Scientist: Arginine stands out at this site on holo-[acyl-carrier-protein] synthase from Sulfoacidibacillus, recurring along one edge of a hydrophobic patch.

The target is MVQGVDIVEIARIARLAQRSRFLKRIYTVQELALIEGVNAARRAEILAGRFAAKEAVMKAFGSLLLNFPSNAKRQLAAVDHKARSMGVSFHEIETLSHLSGAPLLRLHGEAEQIARHYKLSRFSVSLSHTREVAIAFVILS

The starting minibinder is MPRSEFRAELRRWAARNRPRWLRSEDALEAAIRQLMDIIISLDSEEEDENVDAVFDVIDDMEEEFRRAQARRRSRSSSRSSSSSRR

Predicted complex (target, then binder):
Amino acid sequence: MVQGVDIVEIARIARLAQRSRFLKRIYTVQELALIEGVNAARRAEILAGRFAAKEAVMKAFGSLLLNFPSNAKRQLAAVDHKARSMGVSFHEIETLSHLSGAPLLRLHGEAEQIARHYKLSRFSVSLSHTREVAIAFVILS
Amino acid sequence: MPRSEFRAELRRWAARNRPRWLRSEDALEAAIRQLMDIIISLDSEEEDENVDAVFDVIDDMEEEFRRAQARRRSRSSSRSSSSSRR
């Protein structure tokens, strides 16, 4: 089991999200569907929460590399920012909504391969926010 | 750092790392991820030009990667065809 948490300022994401280039590089088509027809405040909350979830997963993967003693030194020596430069893109970490409204975390591509390698098959995410910050907590087990 | 110097530093970084991020889609994505981390750290209205500079460098890297991919496919196809005709 491994876990990660991230907190992000909603206003920061809202400013960046005014750029279509930011949206396209961070969010999947299905994640962007979640903001169709919502007001600006809700849009910023949704985007910030999903961004925090992506970062939380990447932090969780970073913990796996540091806590895997047989290869930790070699992996750290091979990559400048090993945890953050494993080739996992933001699109590979996707948080959708279950019909119940609960967040549904999905991993694709390299993120999925990393999870499979470490025998992690259950992905849980919890999202919360204030007016100013969004937080995501993930458990990979 | 002054805005003009910031863009120049980004382009120097991209040039230094060109052999790595041209190697594969995974390597390109890793390099883009590092640049996206910079964008996220730029969090004020006064940083808008610097955010745009990072996106411009990312766009240039992707364009160069696409061209390199096309040259590889064209070279492979052209080399085969040229040998047959000559």
């Amino acid at each position: 089991m491994v876990q990660g948490v991230d907190i992000v300022e909603i206003a920061r994401i809202a400013r960046l999200a005014q750029r279509s280039r930011f949206l396209k590089r961070i969010y999947t088509v299905q994640e962007l569907a979640l903001i169709e027809g919502v007001n600006a405040a809700r849009r910023a909350e949704i985007l910030a929460g999903r961004f925090a979830a992506k970062e939380a997963v990447m932090k969780a993967f970073g913990s796996l590399l540091l806590n895997f003693p047989s290869n930790a030194k070699r992996q750290l020596a091979a990559v400048d920012h090993k945890a953050r430069s494993m080739g996992v893109s933001f699109h590979e970490i996707e948080t959708l909504s279950h019909l119940s409204g609960a967040p549904l975390l999905r991993l694709h591509g390299e993120a999925e391969q990393i999870a499979r390698h470490y025998k992690l098959s259950r992905f849980s995410v919890s999202l919360s926010h204030t007016r100013e910050v969004a937080i995501a907590f993930v458990i990979l087990s | 750092m002054p805005r003009s110097e910031f863009r120049a530093e980004l382009r120097r970084w991209a040039a230094r790392n060109r052999p790595r991020w041209l190697r594969s889609e995974d390597a390109l994505e890793a390099a883009i991820r590092q640049l996206m981390d910079i964008i996220i750290s730029l969090d004020s209205e006064e940083e808008d030009e610097n955010v745009d500079a990072v996106f411009d460098v990312i766009d240039d890297m992707e364009e160069e990667f696409r061209r390199a991919q096309a040259r590889r496919r064209s070279r492979s196809s052209s080399r085969s065809s040229s040998s047959s005709r000559r």

How do they meet?

Colleague: The complexes are computer models, and every binding outcome is a prediction drawn from them. The binder's second helix lays M36, I39 and I40 against target L16, F22, I26, F51 and F90. Its third helix offers F55 and a row of acids to target R19, R21 and R25.

Scientist: What affinity change is expected from the first round, D26->R/D48->E?

Colleague: A predicted increase, so both substitutions carry forward. Binder D26 sits near the like charge of target E110, and arginine turns that into a salt bridge. The longer E48 keeps its salt bridge to target R19 and adds a backbone hydrogen bond. Either could be responsible.

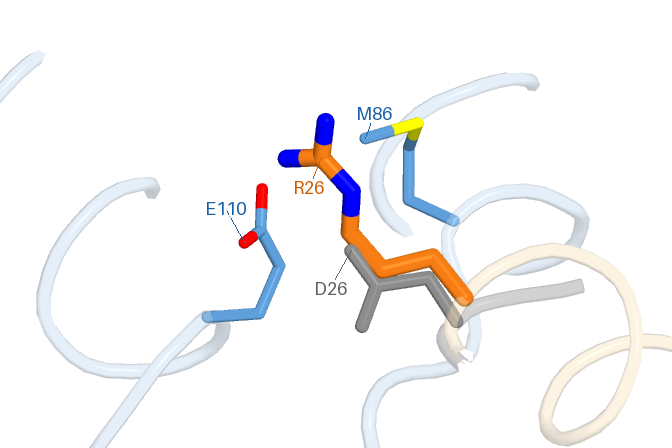
D26->R near target M86 and E110, with the old side chain gray, the new one orange and target residues blue. Each close-up shows one of several predicted models, with close polar atoms joined by dashes; the description keeps to bonds found in a majority of the models.

Scientist: Does the binder attach better after A30->S/E48->W?

Colleague: No, less well in the prediction. Serine gains hydrogen bonds to the backbone of target S85 and M86. Tryptophan lies against target R15, L16 and R19 but gives up the salt bridge and backbone bond to R19, which may outweigh the gains.

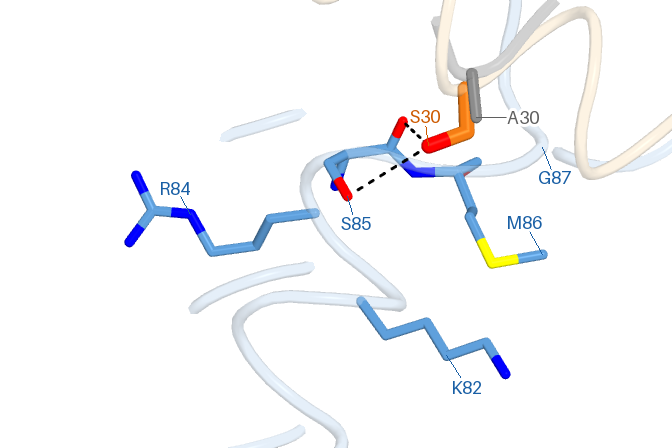
A30->S beside target S85, M86 and G87.

Scientist: Will the target be held less tightly after E29->M/D52->E?

Colleague: Yes, less tightly, as modeled. Binder position 29 still touches target G87, and 52 still pairs with target R19 and R21. Binder E48 loses its backbone bond to R19, but otherwise the contacts explain little.

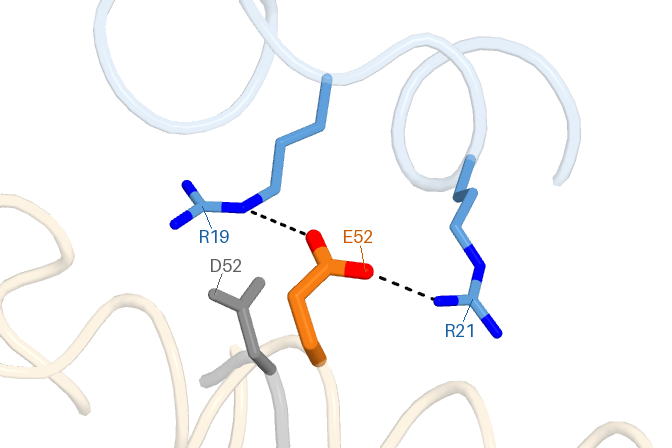
D52->E with target R19 and R21.

Scientist: Does E45->A/E48->Y strengthen binding?

Colleague: No, predicted binding weakens. Alanine loses the contact binder E45 makes with target R15. Tyrosine keeps the backbone bond to target R19 but cannot form the salt bridge, again suggesting that charge matters at 48.

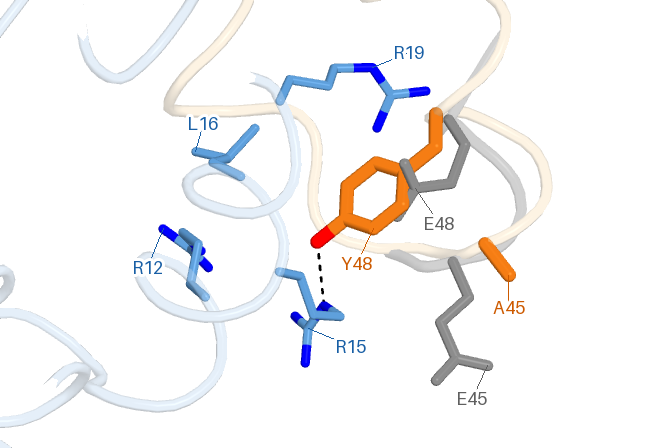
E48->Y and E45->A near target R12, R15, L16 and R19.

Scientist: Should D43->G/V51->Y bind worse than the best design so far?

Colleague: Yes, it is predicted to. Binder D43, in the loop between the two helices, forms salt bridges with target R12 and R15, while glycine only grazes R12. Tyrosine meets the same target L16 and R19 as valine, so its bulk finds no new partner.

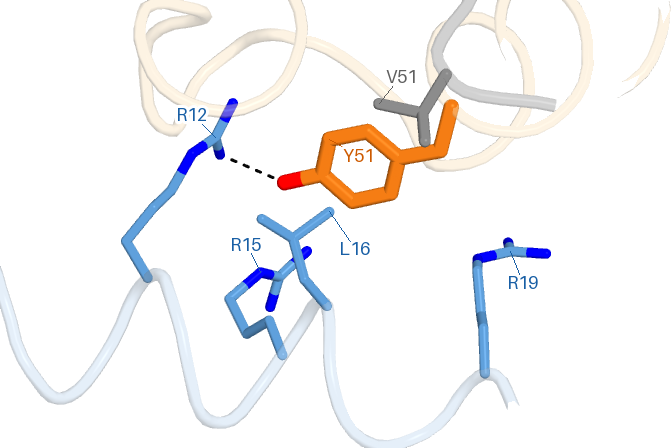
V51->Y near target R15, L16 and R19.

Scientist: What is the expected affinity change for I40->Y/D43->W?

Colleague: A large predicted decrease. Tyrosine keeps target F51 and reaches V8, R12 and I13, but loses F22 and the backbone bond to R12. Tryptophan rests on target R12 without the aspartate's salt bridges. Crowding and lost charge pairing may both contribute.

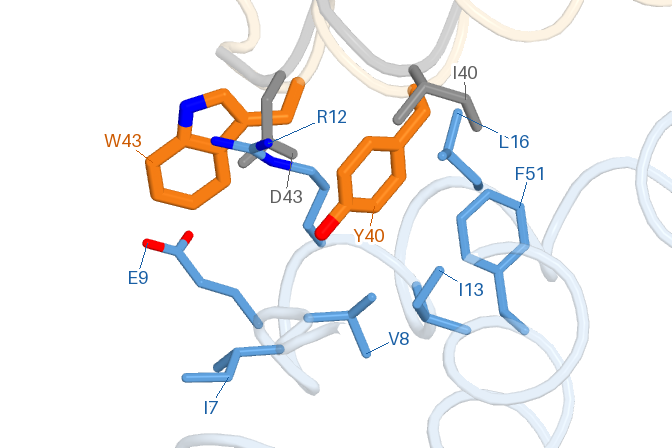
I40->Y and D43->W among target V8, R12, I13 and F51.

Scientist: Is attachment better with D43->V/D59->E?

Colleague: No, the model has it attaching less well. Binder position 59 keeps its salt bridge to target R21, whereas valine only brushes target R12 and R15. Losing the loop's acid seems the likelier cost.

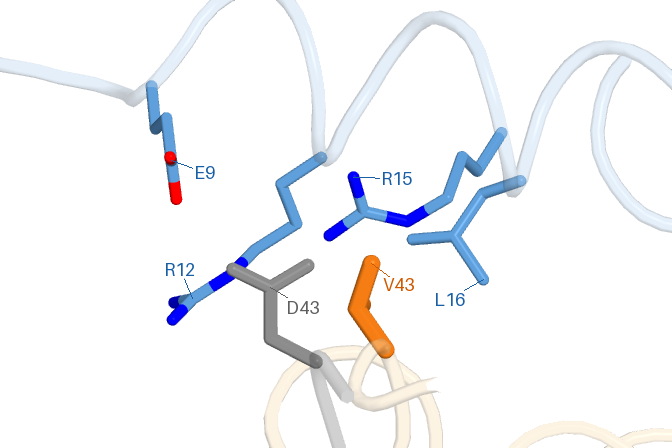
D43->V beside target R12 and R15.

Scientist: Does I58->V/E62->Q loosen the hold on the target?

Colleague: Yes, greatly, by prediction. Valine, like isoleucine, hardly reaches target R25, and glutamine reduces a salt bridge with R25 to a hydrogen bond. The binder shifts, and its M36 leaves target F22 and I26. Pairing with R25 may help position the hydrophobic contacts.

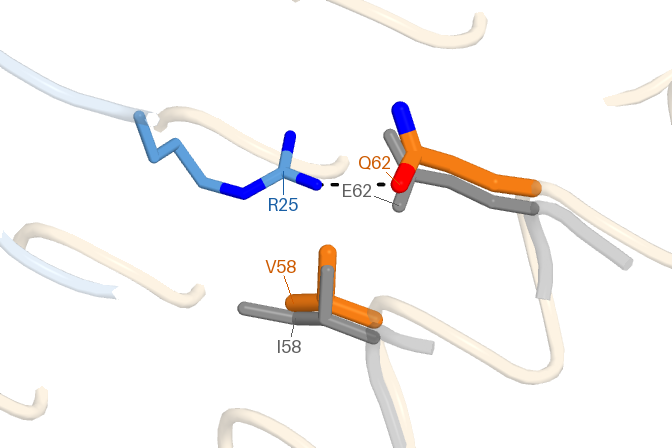
E62->Q and I58->V beside target R25.

Scientist: Is binding strengthened by I39->M/F55->A?

Colleague: No, computed binding gets weaker. Methionine keeps target L16 and adds contacts with R12. Binder F55 spans target R19, R21 and F22, but alanine reaches only R19, and the binder settles differently. The ring probably helps seat the third helix.

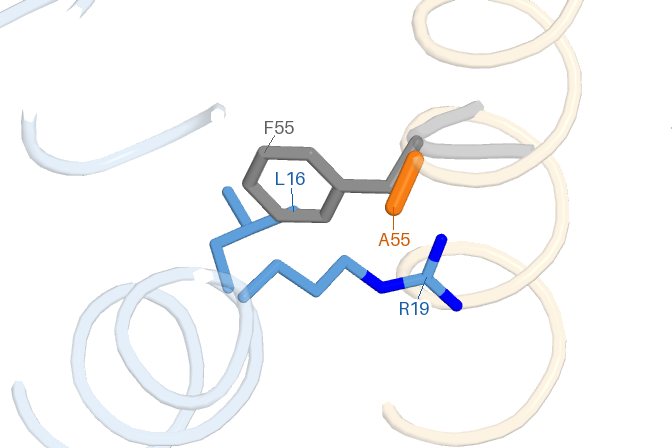
F55->A near target L16 and R19, with the old binder laid onto the new pose.

Scientist: Should I40->M/I58->M do worse than the best design so far?

Colleague: No, it is expected to bind better, and both substitutions stay. Binder M40 keeps target F51 and trades packing on F22 for R12. Binder M58 now lies against target R25, which isoleucine scarcely reaches. Flexible, unbranched chains may fit these surfaces more easily.

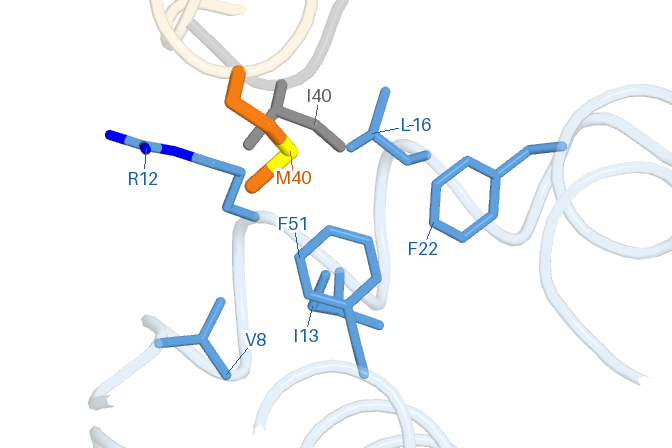
I40->M among target R12, L16, F22 and F51.

Scientist: How is affinity expected to change with P2->T/E29->V?

Colleague: It rises in the prediction, and both are kept. Binder position 2 has no lasting target contact either way. Valine retains target G87 and adds S89. Nearer the binder's loop, I39 and L42 gain backbone bonds to target R12, while M40 loses its R12 contacts and D43 its R12 salt bridge. A compact side chain may suit 29, though the threonine could act indirectly.

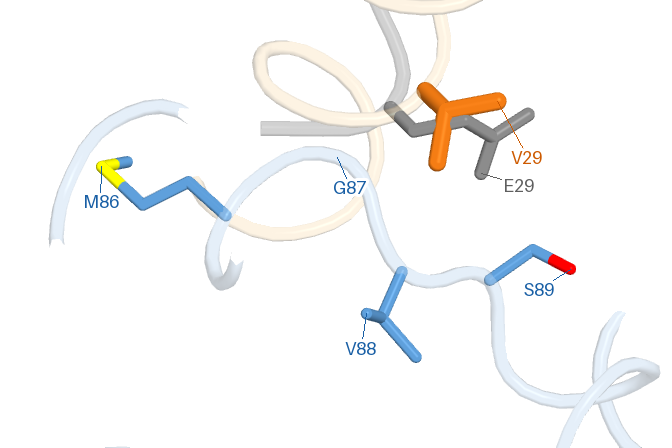
E29->V beside target G87, V88 and S89.

Scientist: Does the binder attach better after Q34->F/M58->R?

Colleague: No, it is predicted to attach far less well. Beforehand, binder Q34 skims target M86 and binder M58 rests on target R25. Afterward the binder cannot be placed reliably, so the new contacts are unknown. Repulsion between the new arginine and R25 is only a plausible guess.

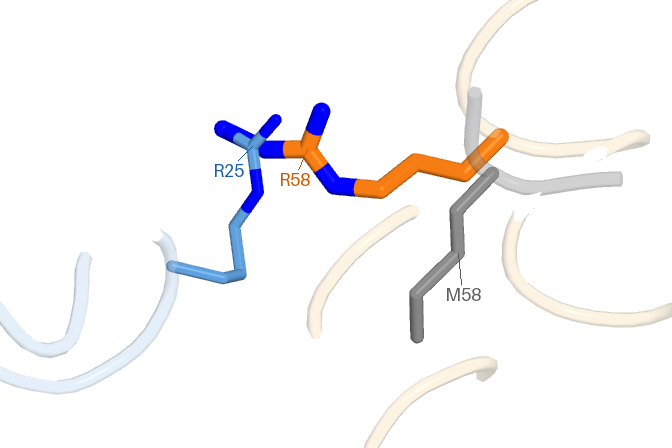
M58->R with target R25.

Scientist: Will the target be bound less tightly after F55->E/D59->W?

Colleague: Yes, according to the model. Glutamate gains a salt bridge to target R19 but surrenders the ring's packing across R19, R21, F22 and R25. Tryptophan touches target R21, replacing salt bridges to R21 and R25. The ring and the acid apparently cannot trade places.

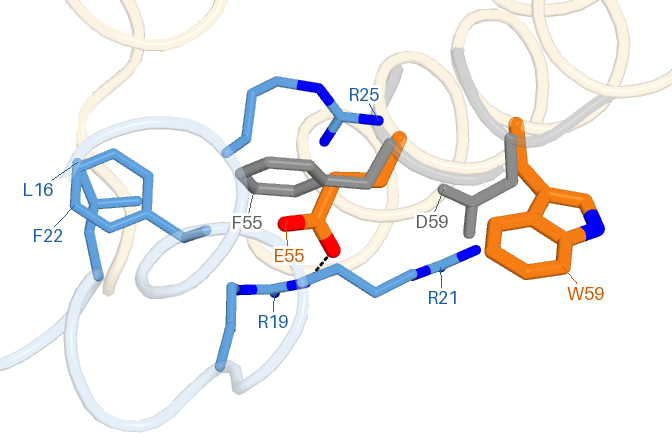
F55->E and D59->W near target R19, R21, F22 and R25.

Scientist: Does A30->R/M58->I strengthen binding?

Colleague: No, modeled binding weakens. Arginine touches target G87 instead of alanine's M86. Isoleucine does reach target R25 here, but binder F55 loses its own contact with R25. The contacts don't settle which change costs more.

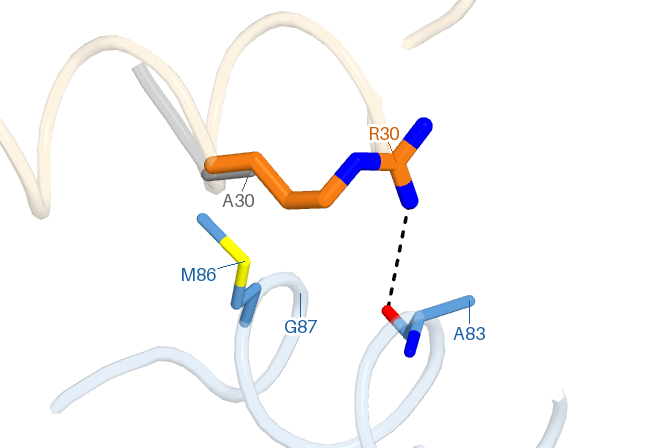
A30->R near target A83, M86 and G87.

Scientist: Should E45->Q/D59->G bind worse than the best design so far?

Colleague: Yes, worse is the prediction. Glutamine loses touch with target R15, and glycine forfeits the salt bridges to target R21 and R25. Removing two acids probably makes the binder a poorer match for this positive edge.

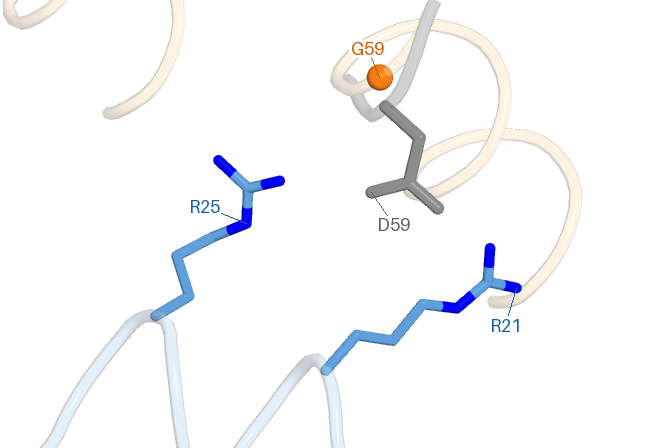
D59->G beside target R21 and R25.

Scientist: What affinity change is expected for R26->V/M58->Q?

Colleague: A predicted decrease. By now binder R26 bonds to the backbone of target G87, leans on E110 and forms its salt bridge with E92. Valine is short and uncharged, and only grazes target A83 and G87. Glutamine keeps packing on target R25 and adds a hydrogen bond, so losing the arginine looks the likelier cause.

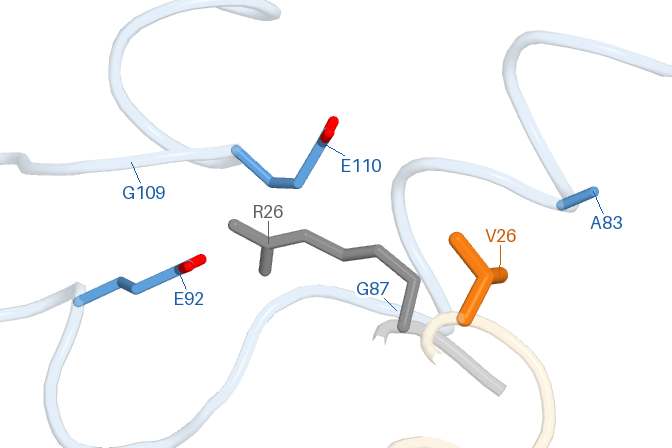
R26->V near target A83, G87, E92 and E110.

Scientist: Is attachment better after I39->Q/E48->F?

Colleague: No, it is computed to be poorer. Glutamine keeps target L16 but loses the backbone bond to R12. Phenylalanine spreads over target R12, R15, L16 and R19, yet sacrifices salt bridges to R15 and R19. As with tryptophan and tyrosine, a ring seems a poor exchange for the acid.

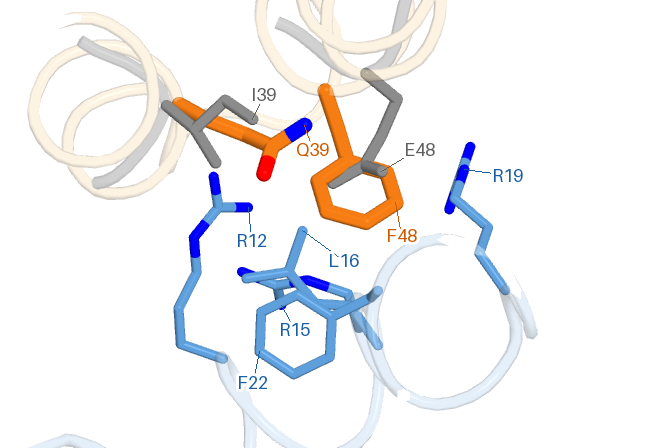
E48->F and I39->Q near target R12, R15, L16 and R19.

Scientist: Is the target held less tightly after M40->W/V51->D?

Colleague: Yes, far less tightly in the prediction. Tryptophan keeps target F51 but trades L16 for R12 and I13. Aspartate leaves target R19 for salt bridges with R12 and R15, and puts a charge against hydrophobic L16. The binder shifts, and its M36 loses target F22. As with tyrosine, a large ring at 40 may be too much.

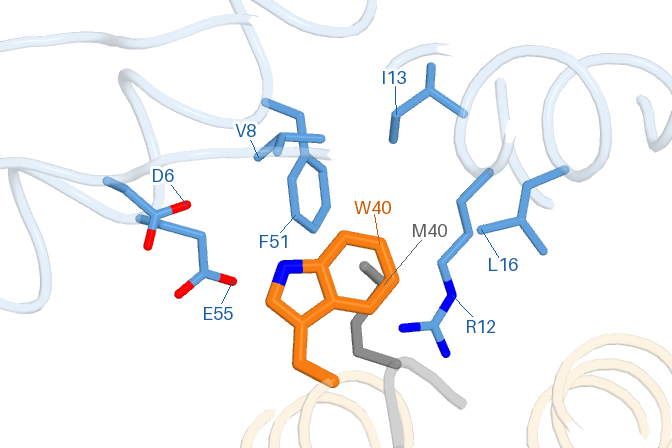
M40->W among target R12, I13, L16 and F51.

Scientist: Which design comes out best overall?

Colleague: The one carrying P2->T/D26->R/E29->V/I40->M/D48->E/I58->M. It is predicted to bind far better than the start, with a confidently modeled interface.

Its sequence is MTRSEFRAELRRWAARNRPRWLRSERALVAAIRQLMDIIMSLDSEEEEENVDAVFDVMDDMEEEFRRAQARRRSRSSSRSSSSSRR

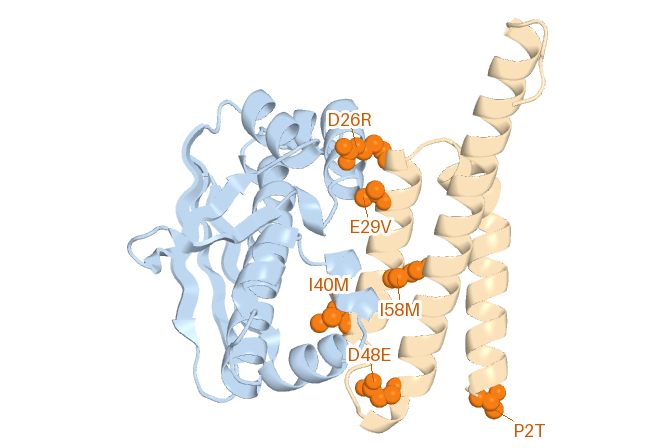
The final complex, with the target pale blue, the binder pale orange and side chains that differ from the start as orange spheres.

Scientist: So what does this target want from a binder?

Colleague: The predictions favor a hydrophobic center with charges matched on either side, though paired substitutions leave each position's share uncertain. Binder M36, I39 and M40 cover target L16, F22, I26, F51 and F90, and F55 lies across F22 and the neighboring arginines. Acids at binder 48, 52, 56, 59 and 62 pair with target R15, R19, R21 and R25, with D43 and E45 also beside R15, and a flexible methionine at 58 rests on R25.

On the other side, they favor arginine at binder 26, facing target E92 and E110, and small nonpolar residues at 29 and 30 against the target's M86 to S89 stretch. Binder R33, never varied, bonds to the backbone there. The predictions argue against large rings at binder 40 or 48, tyrosine or aspartate at 51, arginine at 58, removing the ring at 55, and neutralizing the acids that face the target's arginines.